Our target is the bacterial large ribosomal subunit protein uL5: MALRETFYKETIPQLKKELKIENELRVPRPVKGVVQIGIGKLVANSTENKERIIEDATYVLSMITGQKPKIVLAKKSVAGFKLRKGMPVALLVTLRKRRLLDFIERLLTYVLPRAKDFKGLTSKNFDSKGNINLGLKETNIFPETISDKIKYSFGFEVNLIASGKTKEENLKLWEALGFPIKK

Our starting design is a minibinder of 64 residues: GYSEEEQLNILDANLDEIETPEEFEEFLKDFEEFMKEVSPEVKEISKKMLEAHKKGEDYEKYLN

Predicted structure:
Amino acid sequence: MALRETFYKETIPQLKKELKIENELRVPRPVKGVVQIGIGKLVANSTENKERIIEDATYVLSMITGQKPKIVLAKKSVAGFKLRKGMPVALLVTLRKRRLLDFIERLLTYVLPRAKDFKGLTSKNFDSKGNINLGLKETNIFPETISDKIKYSFGFEVNLIASGKTKEENLKLWEALGFPIKK
Amino acid sequence: GYSEEEQLNILDANLDEIETPEEFEEFLKDFEEFMKEVSPEVKEISKKMLEAHKKGEDYEKYLN
């Protein structure tokens, strides 16, 4: 059964009961996911390759998310980093609804188990409201991104936002979805 | 109470199971009753989303 079906048929009722929530609207749910590839350092170090870096990052992020990314531009120069206003610094996708839950399923099912630098979520991976912040060093842990035509390798960041009122509620959500949370 | 950001998050998070404008309108009634006082910005966003949904247009764009 797909994660999205399990979420609505089993996870929400489980959370509602466990958290003693009467109104279903109050049950914590994933709101959105932001998946981002930082390219500012690469572009600053090799400005003549800017278009290829963007092309490769766009391809990879599109394959990971199933959505066309947007380019994030620097809003001001950053001293000491060779970064100028208007330079591309990242590619970003925001995932909602089915696309978000499908991404989470892929992340849990085959990406995180294969990531050697991932040993479970710790307190460093959660903000004060219980949202997830996760950085992964290589996109090639997504098998669909492996291509001989790609010149550049990228790390990426995943930020998952939940609707729960408290950090504890949001942590219960992520745990119920199957995220491996270390004590 | 719920902050404007929290209201938007709850609105956004519940859209996945809504398929028709009628379902969206019913959801908005439940949402307003639950919140008791919906912020003006959230109320405007939800109104635009409902109108777009009735026209078969992309109603999620107002969440960005």

The site is rich in positive charge, with the target's Arg4, Arg29, Arg96, Lys97 and Lys165 lying among the less polar surfaces of Tyr8, Leu25 and Val31. The binder meets it mainly with its first helix and the following loop, joined by its second helix and both ends of the chain.

Every structure and every shift in binding here is computed, and none has been checked by experiment. Each candidate is built on and compared with the reference, the best design so far.

## Candidate 1

N9F + E17G is predicted to bind worse than the starting design. In the reference, the binder's Asn9 rests against the target's Val31 and Ser163, and its Glu17 against Tyr8. Phenylalanine adds bulk and glycine removes a side chain, but the model cannot place this candidate reliably, so the responsibility remains unclear.

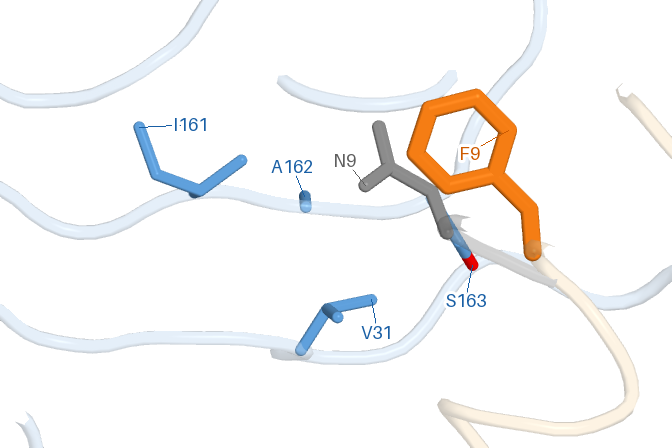
N9F near the target's Val31 and Ser163, with the old side chain in gray, the new in orange and target residues in blue. Each close-up shows one of several predicted models, with close polar atoms joined by dashes; the text counts only contacts that most of the models share.

## Candidate 2

E17Q + N64Q outperforms the reference in silico and takes its place. Gln17 gives up a negative charge but still lies against the target's Tyr8. At the binder's tail, Gln64 hydrogen-bonds to the target's Arg96, as Asn64 did, now through backbone. Such similar contacts offer little explanation for the gain.

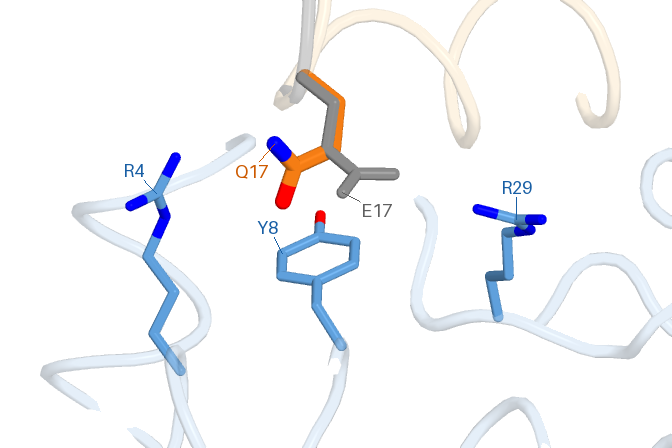
E17Q beside the target's Arg4, Tyr8 and Arg29.

## Candidate 3

I10T + A13G is predicted to impair binding severely. In the first helix, Ile10 only grazes the target's Leu25 and Ser163, while Ala13 sits against Arg29 and Val31. No dependable complex emerges. Both replacements remove nonpolar surface and tend to weaken a helix, so either could contribute.

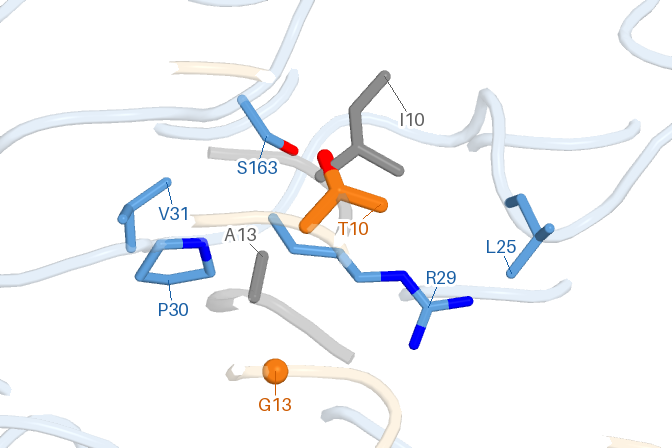
I10T + A13G laid onto the reference pose, near the target's Leu25, Arg29 and Val31.

## Candidate 4

A13Q is predicted to bind far worse, and its position on the target becomes uncertain. Alanine's methyl group nestles against the target's Arg29 and Val31, probably leaving too little room for a long, polar glutamine. Together with the glycine candidate, this suggests a need for something small that also supports the helix.

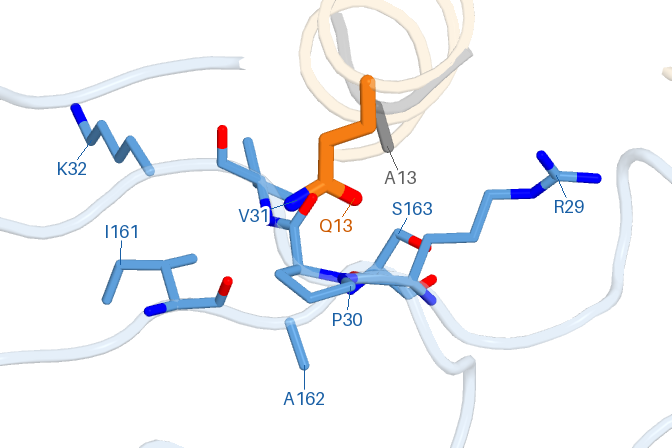
A13Q laid onto the reference pose, near the target's Arg29, Val31 and Ser163.

## Candidate 5

F34L + E60D is predicted to improve binding, and becomes the reference. In the second helix, Phe34 touches the target's Asn23, Leu25 and Arg26; the smaller Leu34 keeps Asn23 and Leu25. Asp60 preserves the salt bridge to the target's Lys97 with less side-chain contact. The binder's Asn14 also gains a hydrogen bond to the backbone of Leu25. The pair may let the binder settle more closely, though neither replacement can be credited alone.

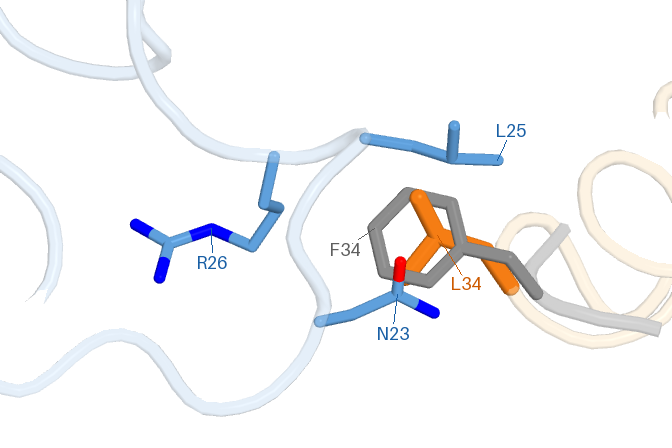
F34L facing the target's Asn23, Leu25 and Arg26.

## Candidate 6

L34I underperforms in silico. Isoleucine retains the target's Asn23 and Leu25 and reaches Arg26, while the binder's Tyr2 adds a hydrogen bond to Arg26 and its Leu15 meets Lys97. These additions do not explain a loss. Perhaps isoleucine, which branches closer to the backbone, suits this helix less well.

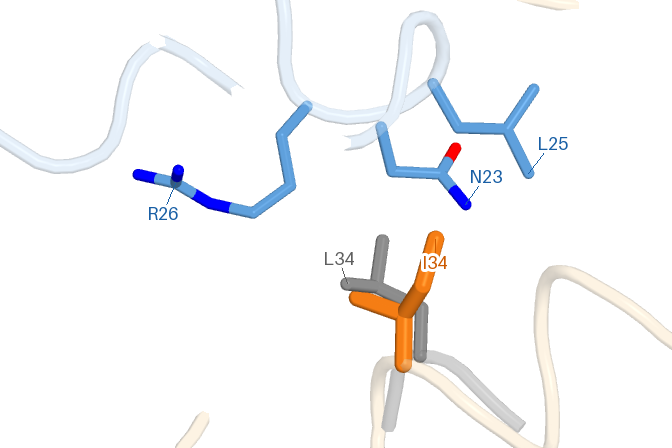
L34I facing the target's Asn23, Leu25 and Arg26.

## Candidate 7

With N14W, the design is predicted to bind much worse. Asn14, at the end of the first helix, touches the target's Leu25 and Arg29, hydrogen-bonding to the backbone of the former and also to the latter. The tryptophan version has no trustworthy placement. Its large ring probably cannot reproduce the fit of a compact amide.

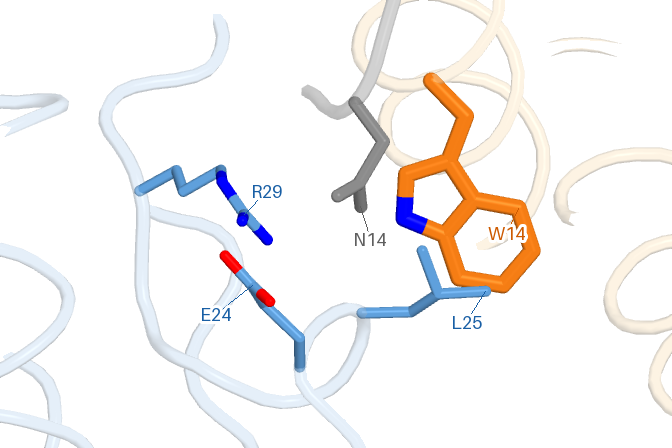
N14W laid onto the reference pose, near the target's Glu24, Leu25 and Arg29.

## Candidate 8

N9W + D16I underperforms badly in silico, with no reliable binding arrangement. The binder's Asp16, in the loop after the first helix, forms a salt bridge with the target's Arg4, hydrogen-bonds to Tyr8 and touches Lys97. Isoleucine can supply neither polar interaction, and tryptophan may also crowd the target's Val31 and Ser163.

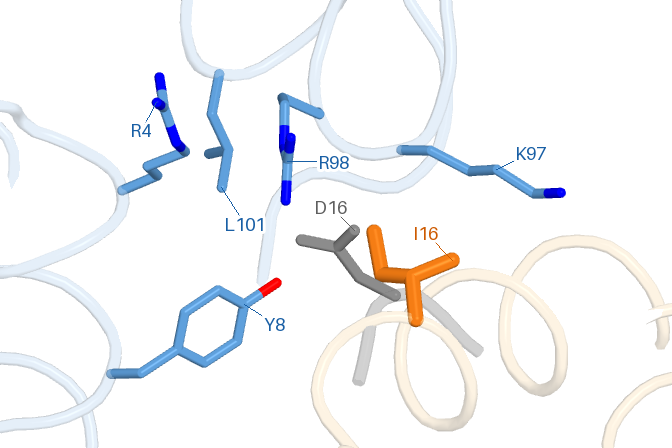
D16I among the target's Arg4, Tyr8 and Lys97.

## Candidate 9

E5L is predicted to impair binding sharply. In the reference, Glu5 on the first helix forms a salt bridge with the target's Lys129. Leucine has no charge to offer, and the model no longer settles on a placement. That charge pair likely helps position the helix.

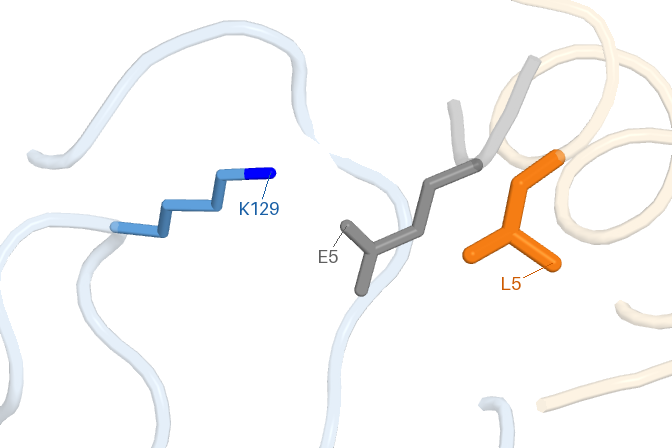
E5L opposite the target's Lys129.

## Candidate 10

Y2K + L15R is predicted to bind far worse, leaving the complex poorly defined. The binder's Tyr2 lies against the target's Lys165, and its Leu15 just brushes Lys97. Each replacement brings a positive charge near a lysine, so repulsion is a plausible cause, as is losing the tyrosine ring.

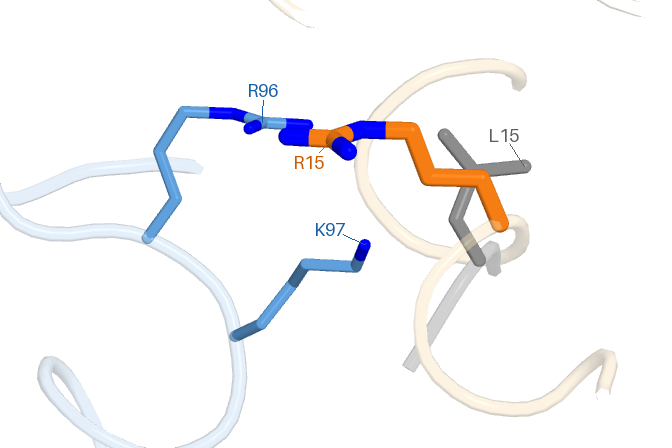
L15R laid onto the reference pose, near the target's Arg96 and Lys97.

## Candidate 11

In silico, Q17Y + D60L underperforms by a wide margin. Tyr17 keeps the contact with the target's Tyr8 and adds a hydrogen bond to Arg29. Leu60, however, makes only glancing contact with the target's Lys97, where Asp60 formed a salt bridge. Losing that charge pair may outweigh the new contact, although the tyrosine could itself be unfavorable.

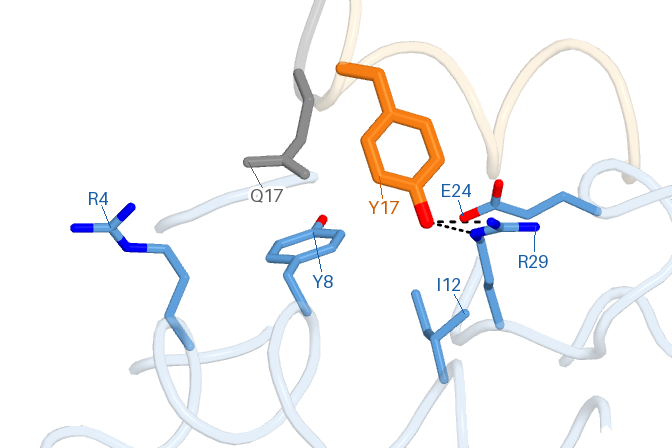
Q17Y near the target's Arg4, Tyr8 and Arg29.

## Candidate 12

H53F is predicted to bind better, and we carry it forward as the reference. Neither histidine nor phenylalanine at this position in the third helix makes lasting contact with the target. Elsewhere, the binder's Leu63 gains contact with Arg96 and its Ala13 loses Arg29. The benefit is presumably indirect, perhaps from a nonpolar ring steadying the binder's fold.

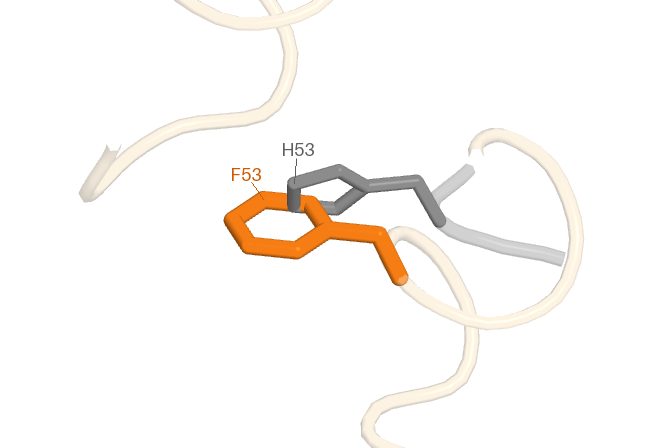
H53F, with no target residue close enough to be drawn.

## Candidate 13

D12F + N14D is predicted to impair binding greatly, and yields no credible placement. The binder's Asp12 touches the target's Val31 and forms a salt bridge with Arg96, which phenylalanine cannot do. Aspartate at 14 keeps asparagine's size but lacks its hydrogen-bond donor, which may be needed for the backbone of the target's Leu25.

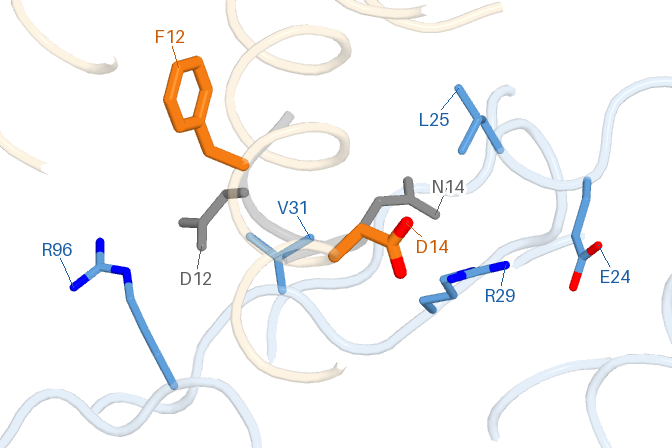
D12F + N14D laid onto the reference pose, near the target's Leu25, Arg29, Val31 and Arg96.

## Candidate 14

N9R + L50F underperforms the reference in silico. Arg9 keeps the target's Val31, loses Ser163 and brings its positive charge close to Lys129, a likely penalty. Other contacts shift too: the binder's Tyr2 leaves Lys165, its Ala13 trades Val31 for Arg29, and its Asp16 bonds to the backbone of Arg98. Position 50, in the third helix, has no sustained target contact before or after, but could act through the fold.

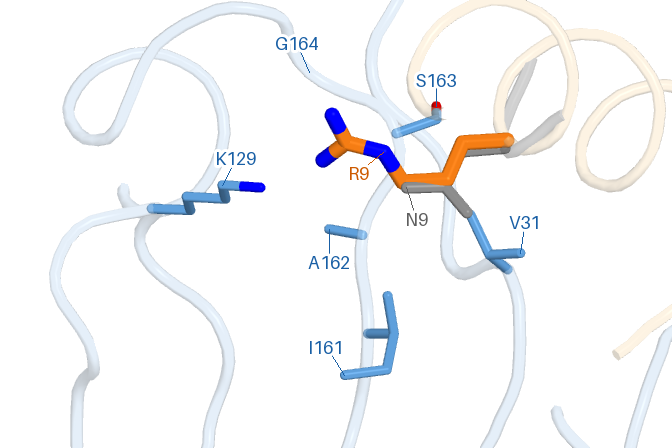
N9R near the target's Val31, Lys129 and Ser163.

## Candidate 15

N9Y is predicted to bind worse. Tyrosine still meets the target's Val31 but exchanges Ser163 for Ile161. The binder's Gln64 loses its hydrogen bond to Arg96, while its Asp60 gains a salt bridge there and its Ala13 regains Arg29. Every larger residue tried at position 9 appears in a poorer candidate, and this lone replacement is the clearest sign that compact asparagine fits better.

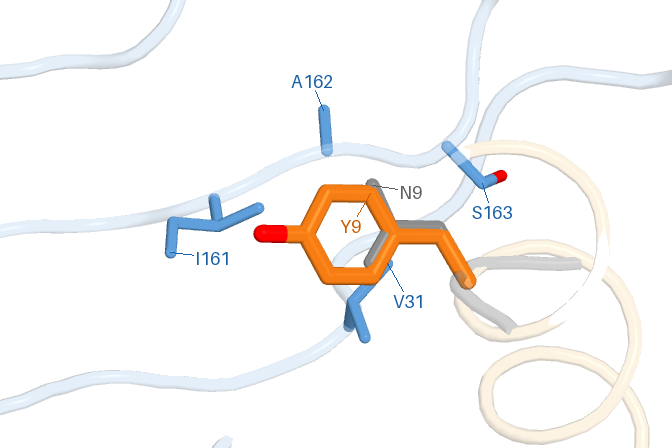
N9Y near the target's Val31, Ile161 and Ser163.

## Candidate 16

D30P + L34M is predicted to bind substantially worse. Met34 touches the same target residues as Leu34 now does: Asn23, Leu25 and Arg26. Pro30 leans on Leu25, which Asp30 only skims, but the binder's Asn14 loses both its contact and its hydrogen bond with Leu25. Proline may distort the second helix and dislodge Asn14, though methionine's part is not separated.

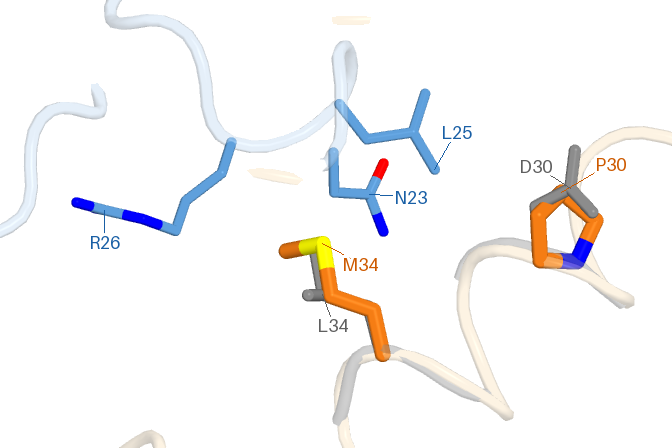
D30P + L34M near the target's Asn23, Leu25 and Arg26.

## Candidate 17

Q64N performs about the same in silico, so the reference keeps Gln64. The restored asparagine retains the backbone hydrogen bond to the target's Arg96 and adds one to Lys32, without evident benefit. Either amide seems acceptable, hinting that E17Q drove the gain in candidate 2, although the surrounding design has since changed.

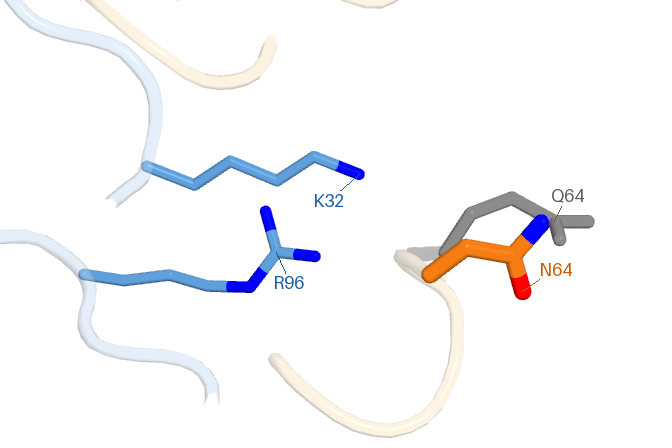
Q64N beside the target's Lys32 and Arg96.

## Candidate 18

D16S + Q64F is predicted to impair binding heavily. Ser16 keeps the hydrogen bond to the target's Tyr8 but loses the Arg4 salt bridge and the close fit against Tyr8 and Lys97. Phe64 rests on Arg96 without the former hydrogen bond, and the binder's Asn9 loses Ser163. A new salt bridge from its Asp60 to Arg96 apparently cannot compensate. As with D16I, the missing charge is a likely contributor, but neither replacement is tested alone.

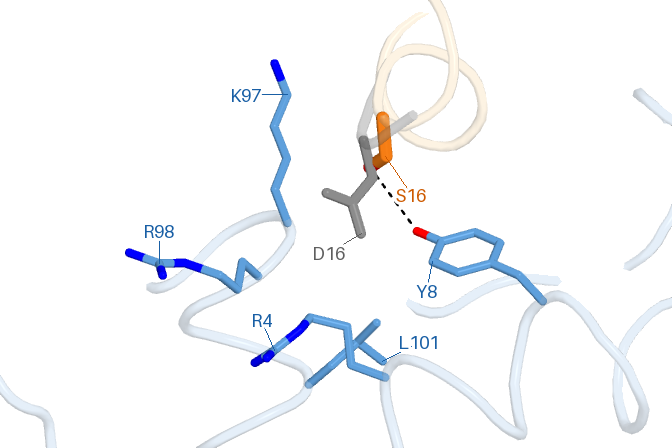
D16S among the target's Arg4, Tyr8 and Lys97.

## What the predictions favor

The best design is candidate 12, carrying E17Q + F34L + H53F + E60D + N64Q. It has a confidently modelled interface and is predicted to bind far better than the start.

Its sequence is: GYSEEEQLNILDANLDQIETPEEFEEFLKDFEELMKEVSPEVKEISKKMLEAFKKGEDYDKYLQ

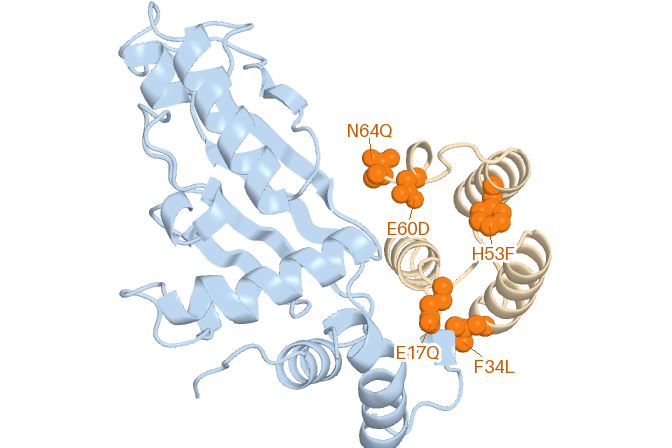
The whole final complex, with the target in pale blue, the binder in pale orange and side chains that differ from the start as orange spheres.

The predictions favor acidic binder residues facing the target's positive charges: Glu5 at Lys129, Asp12 at Arg96, Asp16 at Arg4 and Asp60 at Lys97. Only Glu5 is tested alone, and Glu6, which pairs with Lys165, is never varied.

Along the target's Val31, Arg29 and Leu25, they favor compact side chains on the first helix: Asn9, Ala13 and the hydrogen-bonding Asn14. Around this core, the preferred design sets Gln17 against the target's Tyr8, Tyr2 against Lys165, and Phe27 and Leu34 against Leu25. Either amide serves at position 64, and phenylalanine is favored at 53, away from the interface.

The predictions argue against bulk at 9, 13 or 14, removing the paired acids, and placing positive charges beside the target's lysines. Glycine or proline within the contacting helices is also suspect. On this target, added contacts count for less in the models than well-matched charge and size.